User: How can a nanobody grip a site made mostly of hydrophobic side chains on helices, with a few charged residues and a loop alongside? The target is a hemerythrin-like domain-containing protein from Alphaproteobacteria.

Target: MRISNTNSLRPTQGPGDARGKGPAMKDLPETDVPQETGALIDHILTRYHEMHREDLASLVLLADRVERVHADDPEAPTGLAAAIRTLAGEMEDHMMKEEMILFPAMRAGGGPGIEHPIAVMRADHDDHAENIALIRRLTCDLTPPEHACGSWRSLYGGLTTLFDDLGAHIALENNVLFPRFEQA

Starting nanobody: QVQLVESGGGSVQAGGSLRLSCAASGSTSDIAVMGWFRQAPGKEREGVAALFIGFGGTYYADSVKGRFTVSLDNAKNTVYLQMNSLKPEDTALYYCAAETDSSFFLPTDSSYQYWGQGTQVTVSA

Expert: It has to cover the greasy surface without stranding those charges away from water. In the starting model, the binder's CDR2 residues F52, F55 and Y59 gather around target I101, while F104 and L106 in CDR3 meet target K97. Numbering is sequential along each chain. Every structure and outcome here is computed, a plausible estimate rather than a measurement. Each step is compared with the parent, the best design so far.

User: How is binding affected by S102G with F104Y?

Expert: Hardly at all in the prediction, so the parent stays. Binder F104 lies against target K97, I101, L102, P117, V120 and M121, whereas Y104 has no lasting contact. Binder F105 now meets target K97 and I101, which may compensate, and G102 only grazes the surface.

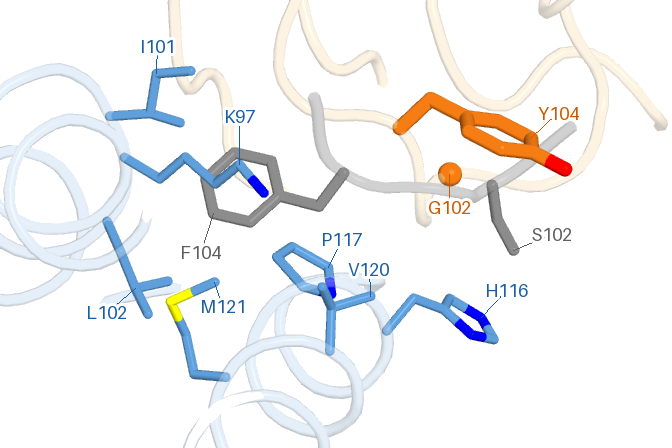
S102G and F104Y near target K97, I101 and H116, with old side chains gray, new ones orange and target residues blue. Throughout, dashed lines are the polar contacts of just the one model drawn; the text counts only contacts that most of the models share.

User: Would you keep the F105R variant or drop it?

Expert: Drop it; predicted binding suffers. Binder F105 has no stable contact, and the arginine merely brushes target K97. Bringing two positive charges together may cost something, but the contacts offer no clear explanation.

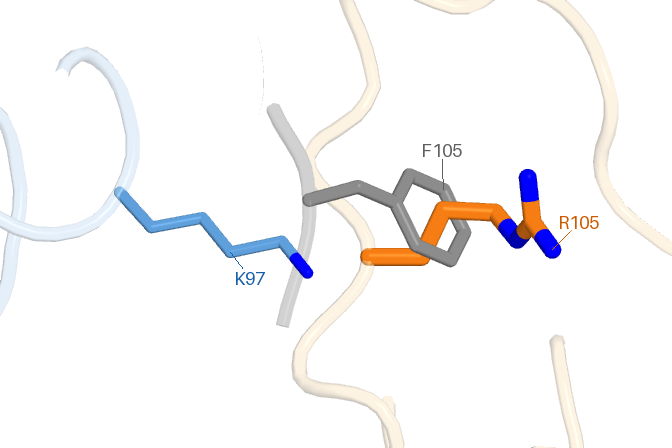
F105R beside target K97, with the old binder overlaid on the new pose.

User: Does the variant with G54P and F104I retain less affinity than the parent?

Expert: Yes, it is predicted to retain far less. Binder G54 originally skims target P112 and F104 covers a broad patch, but the variant cannot be placed reliably. Proline may restrict the CDR2 backbone, although neither mutation can be blamed alone.

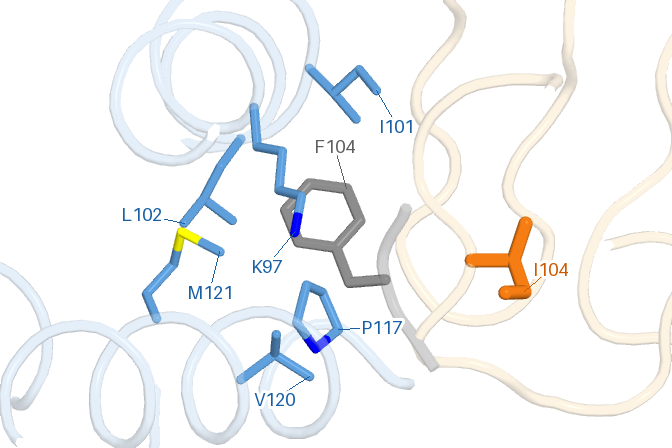
F104I laid onto the parent's pose, near target K97, I101 and M121.

User: What do F52L and S102Y do to binding?

Expert: They weaken it in the model. Binder L52 keeps target I101 and adds P117, and binder Y102 rests on target H116, which serine hardly reaches. However, binder F55 and F104 both lose target I101, and F104 stops packing against target K97. Those losses may outweigh the gains.

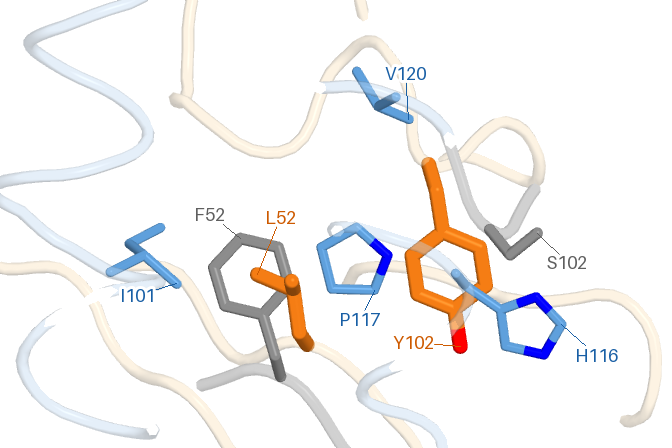
F52L and S102Y with target I101, H116, P117 and V120.

User: Is L106V one to keep or drop?

Expert: Drop it; binding is expected to suffer. Binder L106 sits against target M96 and K97, and the shorter valine holds neither. Binder F105 gains contacts while F55 and F104 lose some, suggesting that leucine's reach helps seat the wider interface.

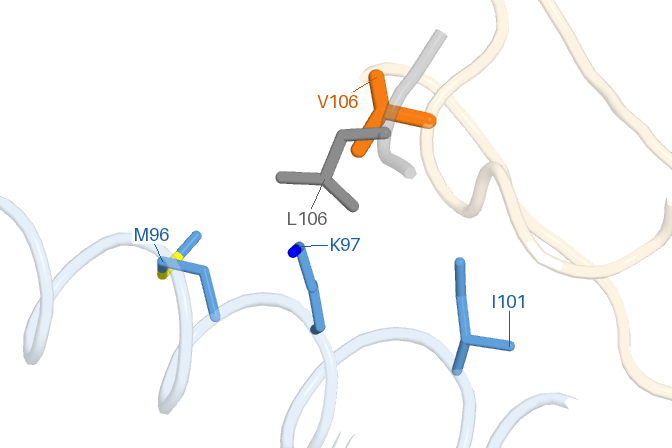
L106V with target M96, K97 and I101.

User: How does binding respond to F55Y, Y59L and L106T together?

Expert: Very negatively, by the prediction, with no dependable pose. In the parent, binder F55 lies along the target's loop, Y59 covers target M100 and I101, and L106 meets target M96. Making two of these more polar and shrinking the third could spoil the hydrophobic fit, but their effects cannot be separated.

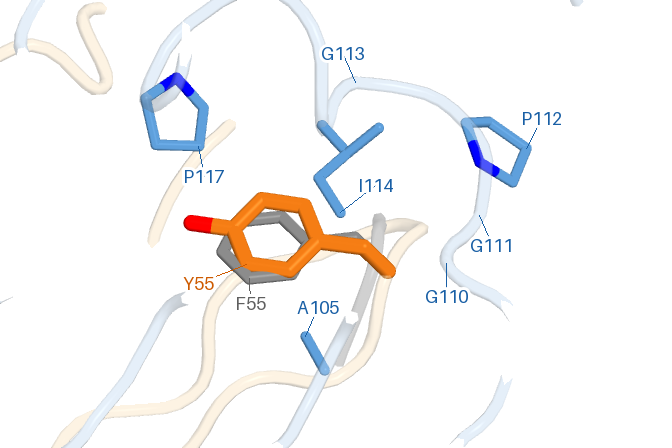
F55Y with target A105, P112, I114 and P117.

User: Does combining F52Y, T100L and F105R leave less affinity than the parent has?

Expert: No, predicted affinity rises, and this becomes the parent. Binder Y52 keeps an aromatic ring on target I101, L100 has no stable contact, and R105 brushes target K97. The contacts don't explain the gain. Since F105R alone is unfavorable, the benefit presumably comes from the other mutations or the combination.

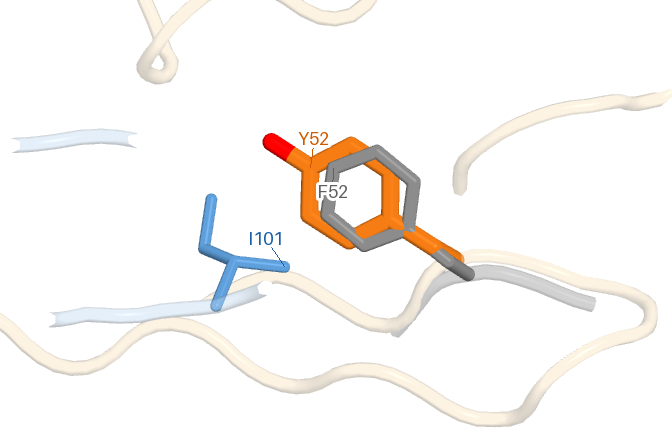
F52Y beside target I101.

User: How is binding affected by D109E and Y112F?

Expert: Positively, in the model, and both carry forward. These CDR3 mutations lengthen an acidic side chain and remove a hydroxyl, but neither position holds the target before or after. Binder F55 loses target G111. The benefit may be indirect, perhaps through the shape of CDR3.

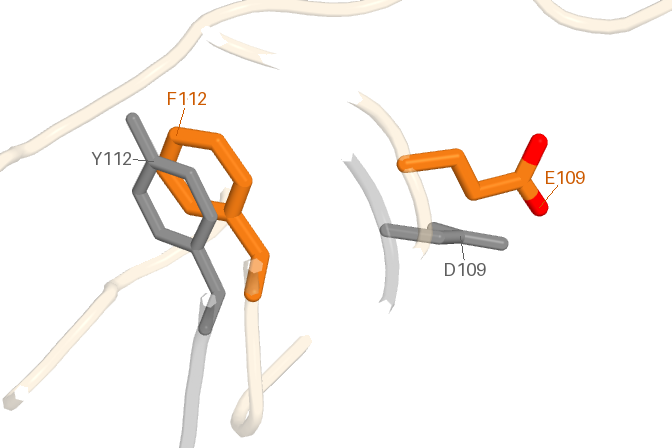
D109E and Y112F, with no target residue near enough to draw.

User: Would you keep or drop a variant with Y52K, T58P and Y59W?

Expert: Drop it; predicted binding falls sharply, and no trustworthy pose emerges. Binder Y52 and Y59 rest on target I101 in the parent, with T58 just touching it. A charge beside that hydrophobic residue could be costly, as could a proline in the neighboring backbone.

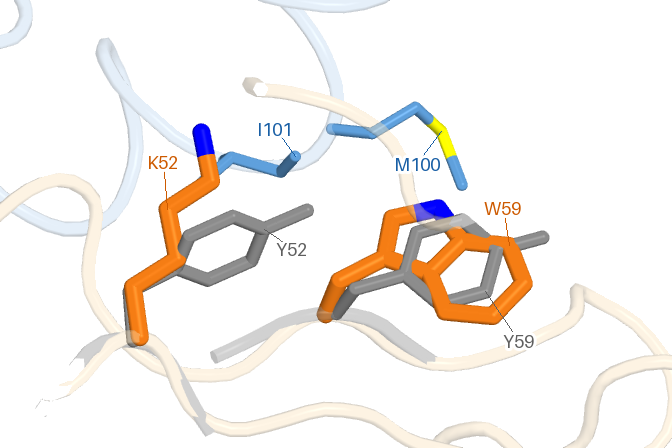
Y52K and Y59W laid onto the parent's pose, beside target M100 and I101.

User: With F104L and R105Y, does the binder retain less affinity?

Expert: Yes, much less is predicted. Binder L104 still meets target K97, I101, P117 and M121, but loses L102, V120 and the backbone hydrogen bond to K97. Binder Y105 touches as lightly as the arginine does. Poorer coverage by leucine is a plausible cause, though this step doesn't isolate it.

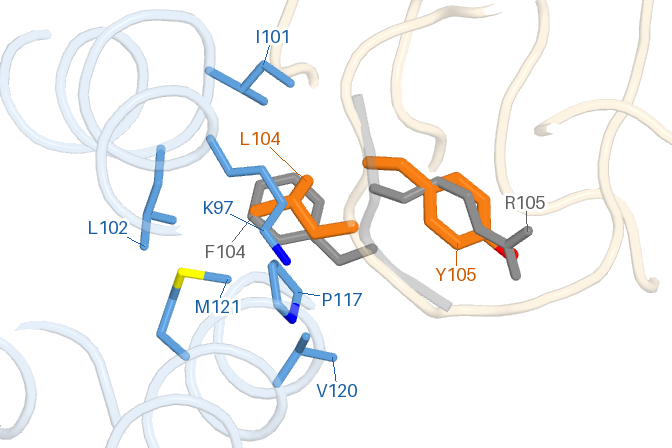
F104L and R105Y with target K97, I101, L102 and V120.

User: What is the effect of L106F on binding?

Expert: Negative, as modelled. The ring keeps target M96 and K97 and adds M100 and I101, so the contacts alone don't explain the decline. With valine also unfavorable, this position seems to suit leucine's particular size and shape.

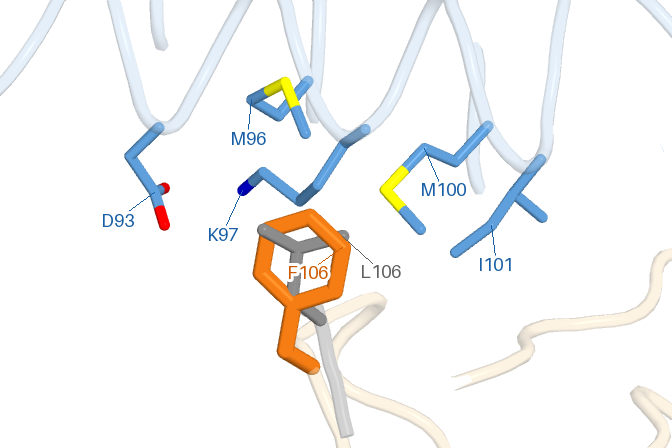
L106F with target D93, M96, K97, M100 and I101.

User: Keep or drop Y59W with S103E and F104I?

Expert: Either way; predicted binding barely shifts, so the parent stays. Binder W59 still covers target M100 and I101. Binder I104 reaches the same patch as phenylalanine, without the backbone hydrogen bond. Binder E103 gains target H116 and V120, possibly offsetting that loss. So Y59W and F104I are tolerable in this combination.

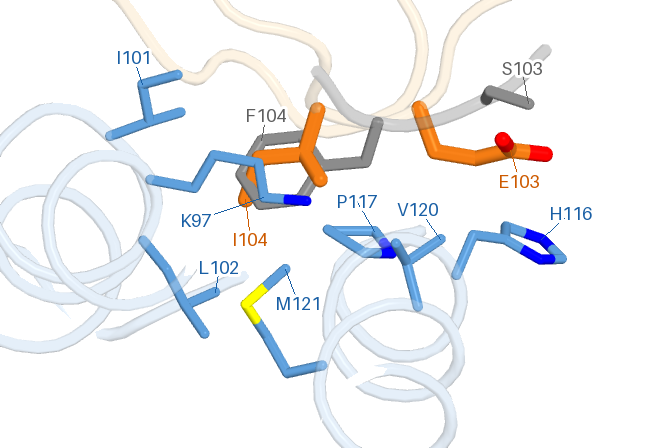
S103E and F104I with target K97, H116, V120 and M121.

User: Does the Y59F and F104Y variant hold less affinity than the parent?

Expert: Yes, far less by the prediction, and its placement is uncertain. One mutation removes a hydroxyl near target M100 and I101, and the other adds one over the hydrophobic patch around target L102. Burying a hydroxyl can be costly, but F104Y is tolerated alongside S102G in the starting design, so Y59F or the surrounding sequence probably matters.

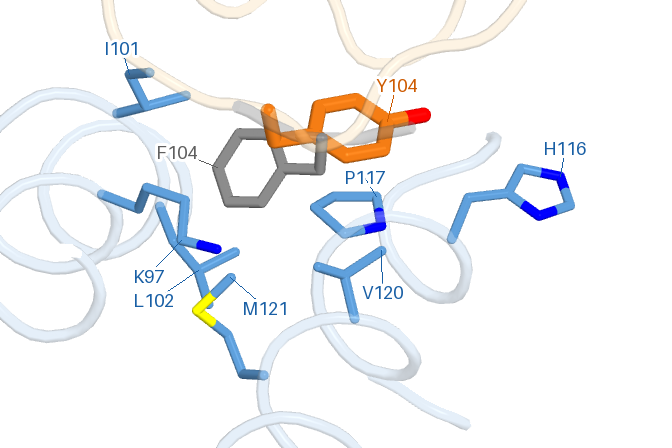
F104Y with target K97, I101, L102 and P117.

User: How do G54M and F55Y affect binding?

Expert: Very negatively in the model, which finds no convincing pose. In the parent, binder G54 skims target P112, and binder F55 nestles against target I101, A105, G113, I114 and P117. There may be little room for extra bulk or a hydroxyl. Both variants containing F55Y fare badly, but neither tests it alone.

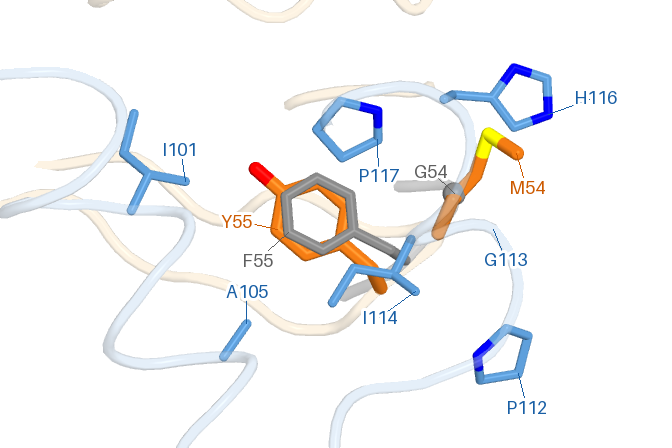
G54M and F55Y with target A105, P112, G113 and I114.

User: Does the S111N variant retain less affinity than the parent?

Expert: No, it is predicted to hold more, and it becomes the parent. Neither serine nor asparagine at this CDR3 position has a lasting target contact. The amide might stabilize the binder's own loop, but the contacts don't reveal a cause.

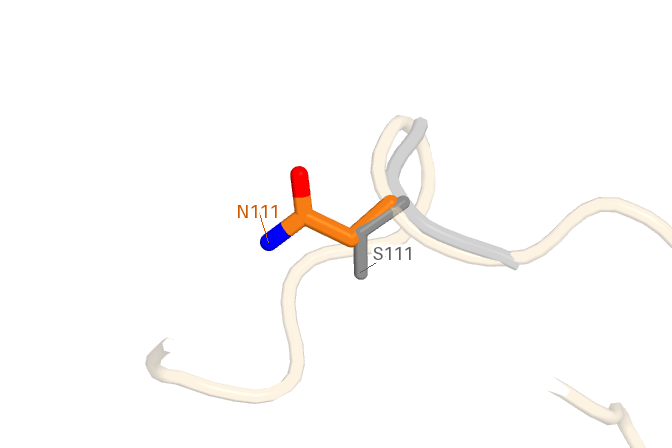
S111N, with no target residue near enough to draw.

User: Which design is best overall?

Expert: The one carrying F52Y, T100L, F105R, D109E, S111N and Y112F. It is predicted to bind far better than the start, with a confidently modelled interface.

Final nanobody: QVQLVESGGGSVQAGGSLRLSCAASGSTSDIAVMGWFRQAPGKEREGVAALYIGFGGTYYADSVKGRFTVSLDNAKNTVYLQMNSLKPEDTALYYCAAELDSSFRLPTESNFQYWGQGTQVTVSA

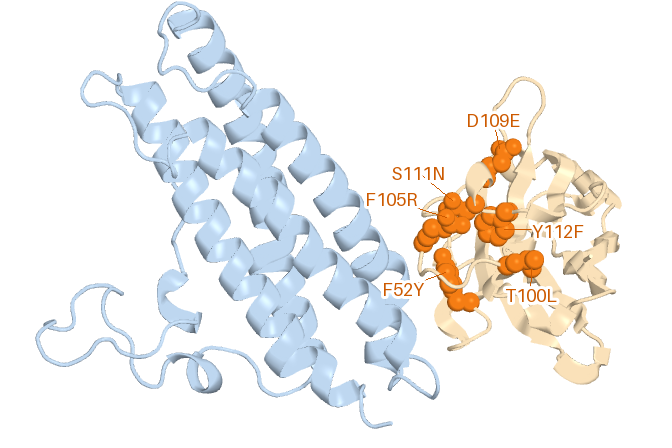
The final complex, with the target pale blue, the binder pale orange and side chains that differ from the start as orange spheres.

User: What does this target want from a binder?

Expert: The predictions favor a largely aromatic, hydrophobic face. In CDR2, that means binder Y52 on target I101, binder Y59 on target M100 and I101, and binder F55 against the target's loop and adjoining helices. In CDR3, they favor binder F104 spanning the patch from target K97 to M121, and leucine at binder position 106 against target D93, M96 and K97. Backbone hydrogen bonds link binder F104 to target K97 and binder S102 to target H116.

They disfavor valine or phenylalanine at binder position 106, and combinations that replace G54 or F55, remove the ring at 52, or put proline into CDR2. Replacing binder F104 is at best neutral. Extra contacts don't guarantee a gain: the predicted improvements all preserve the hydrophobic face while changing CDR3 residues that touch the target little, if at all.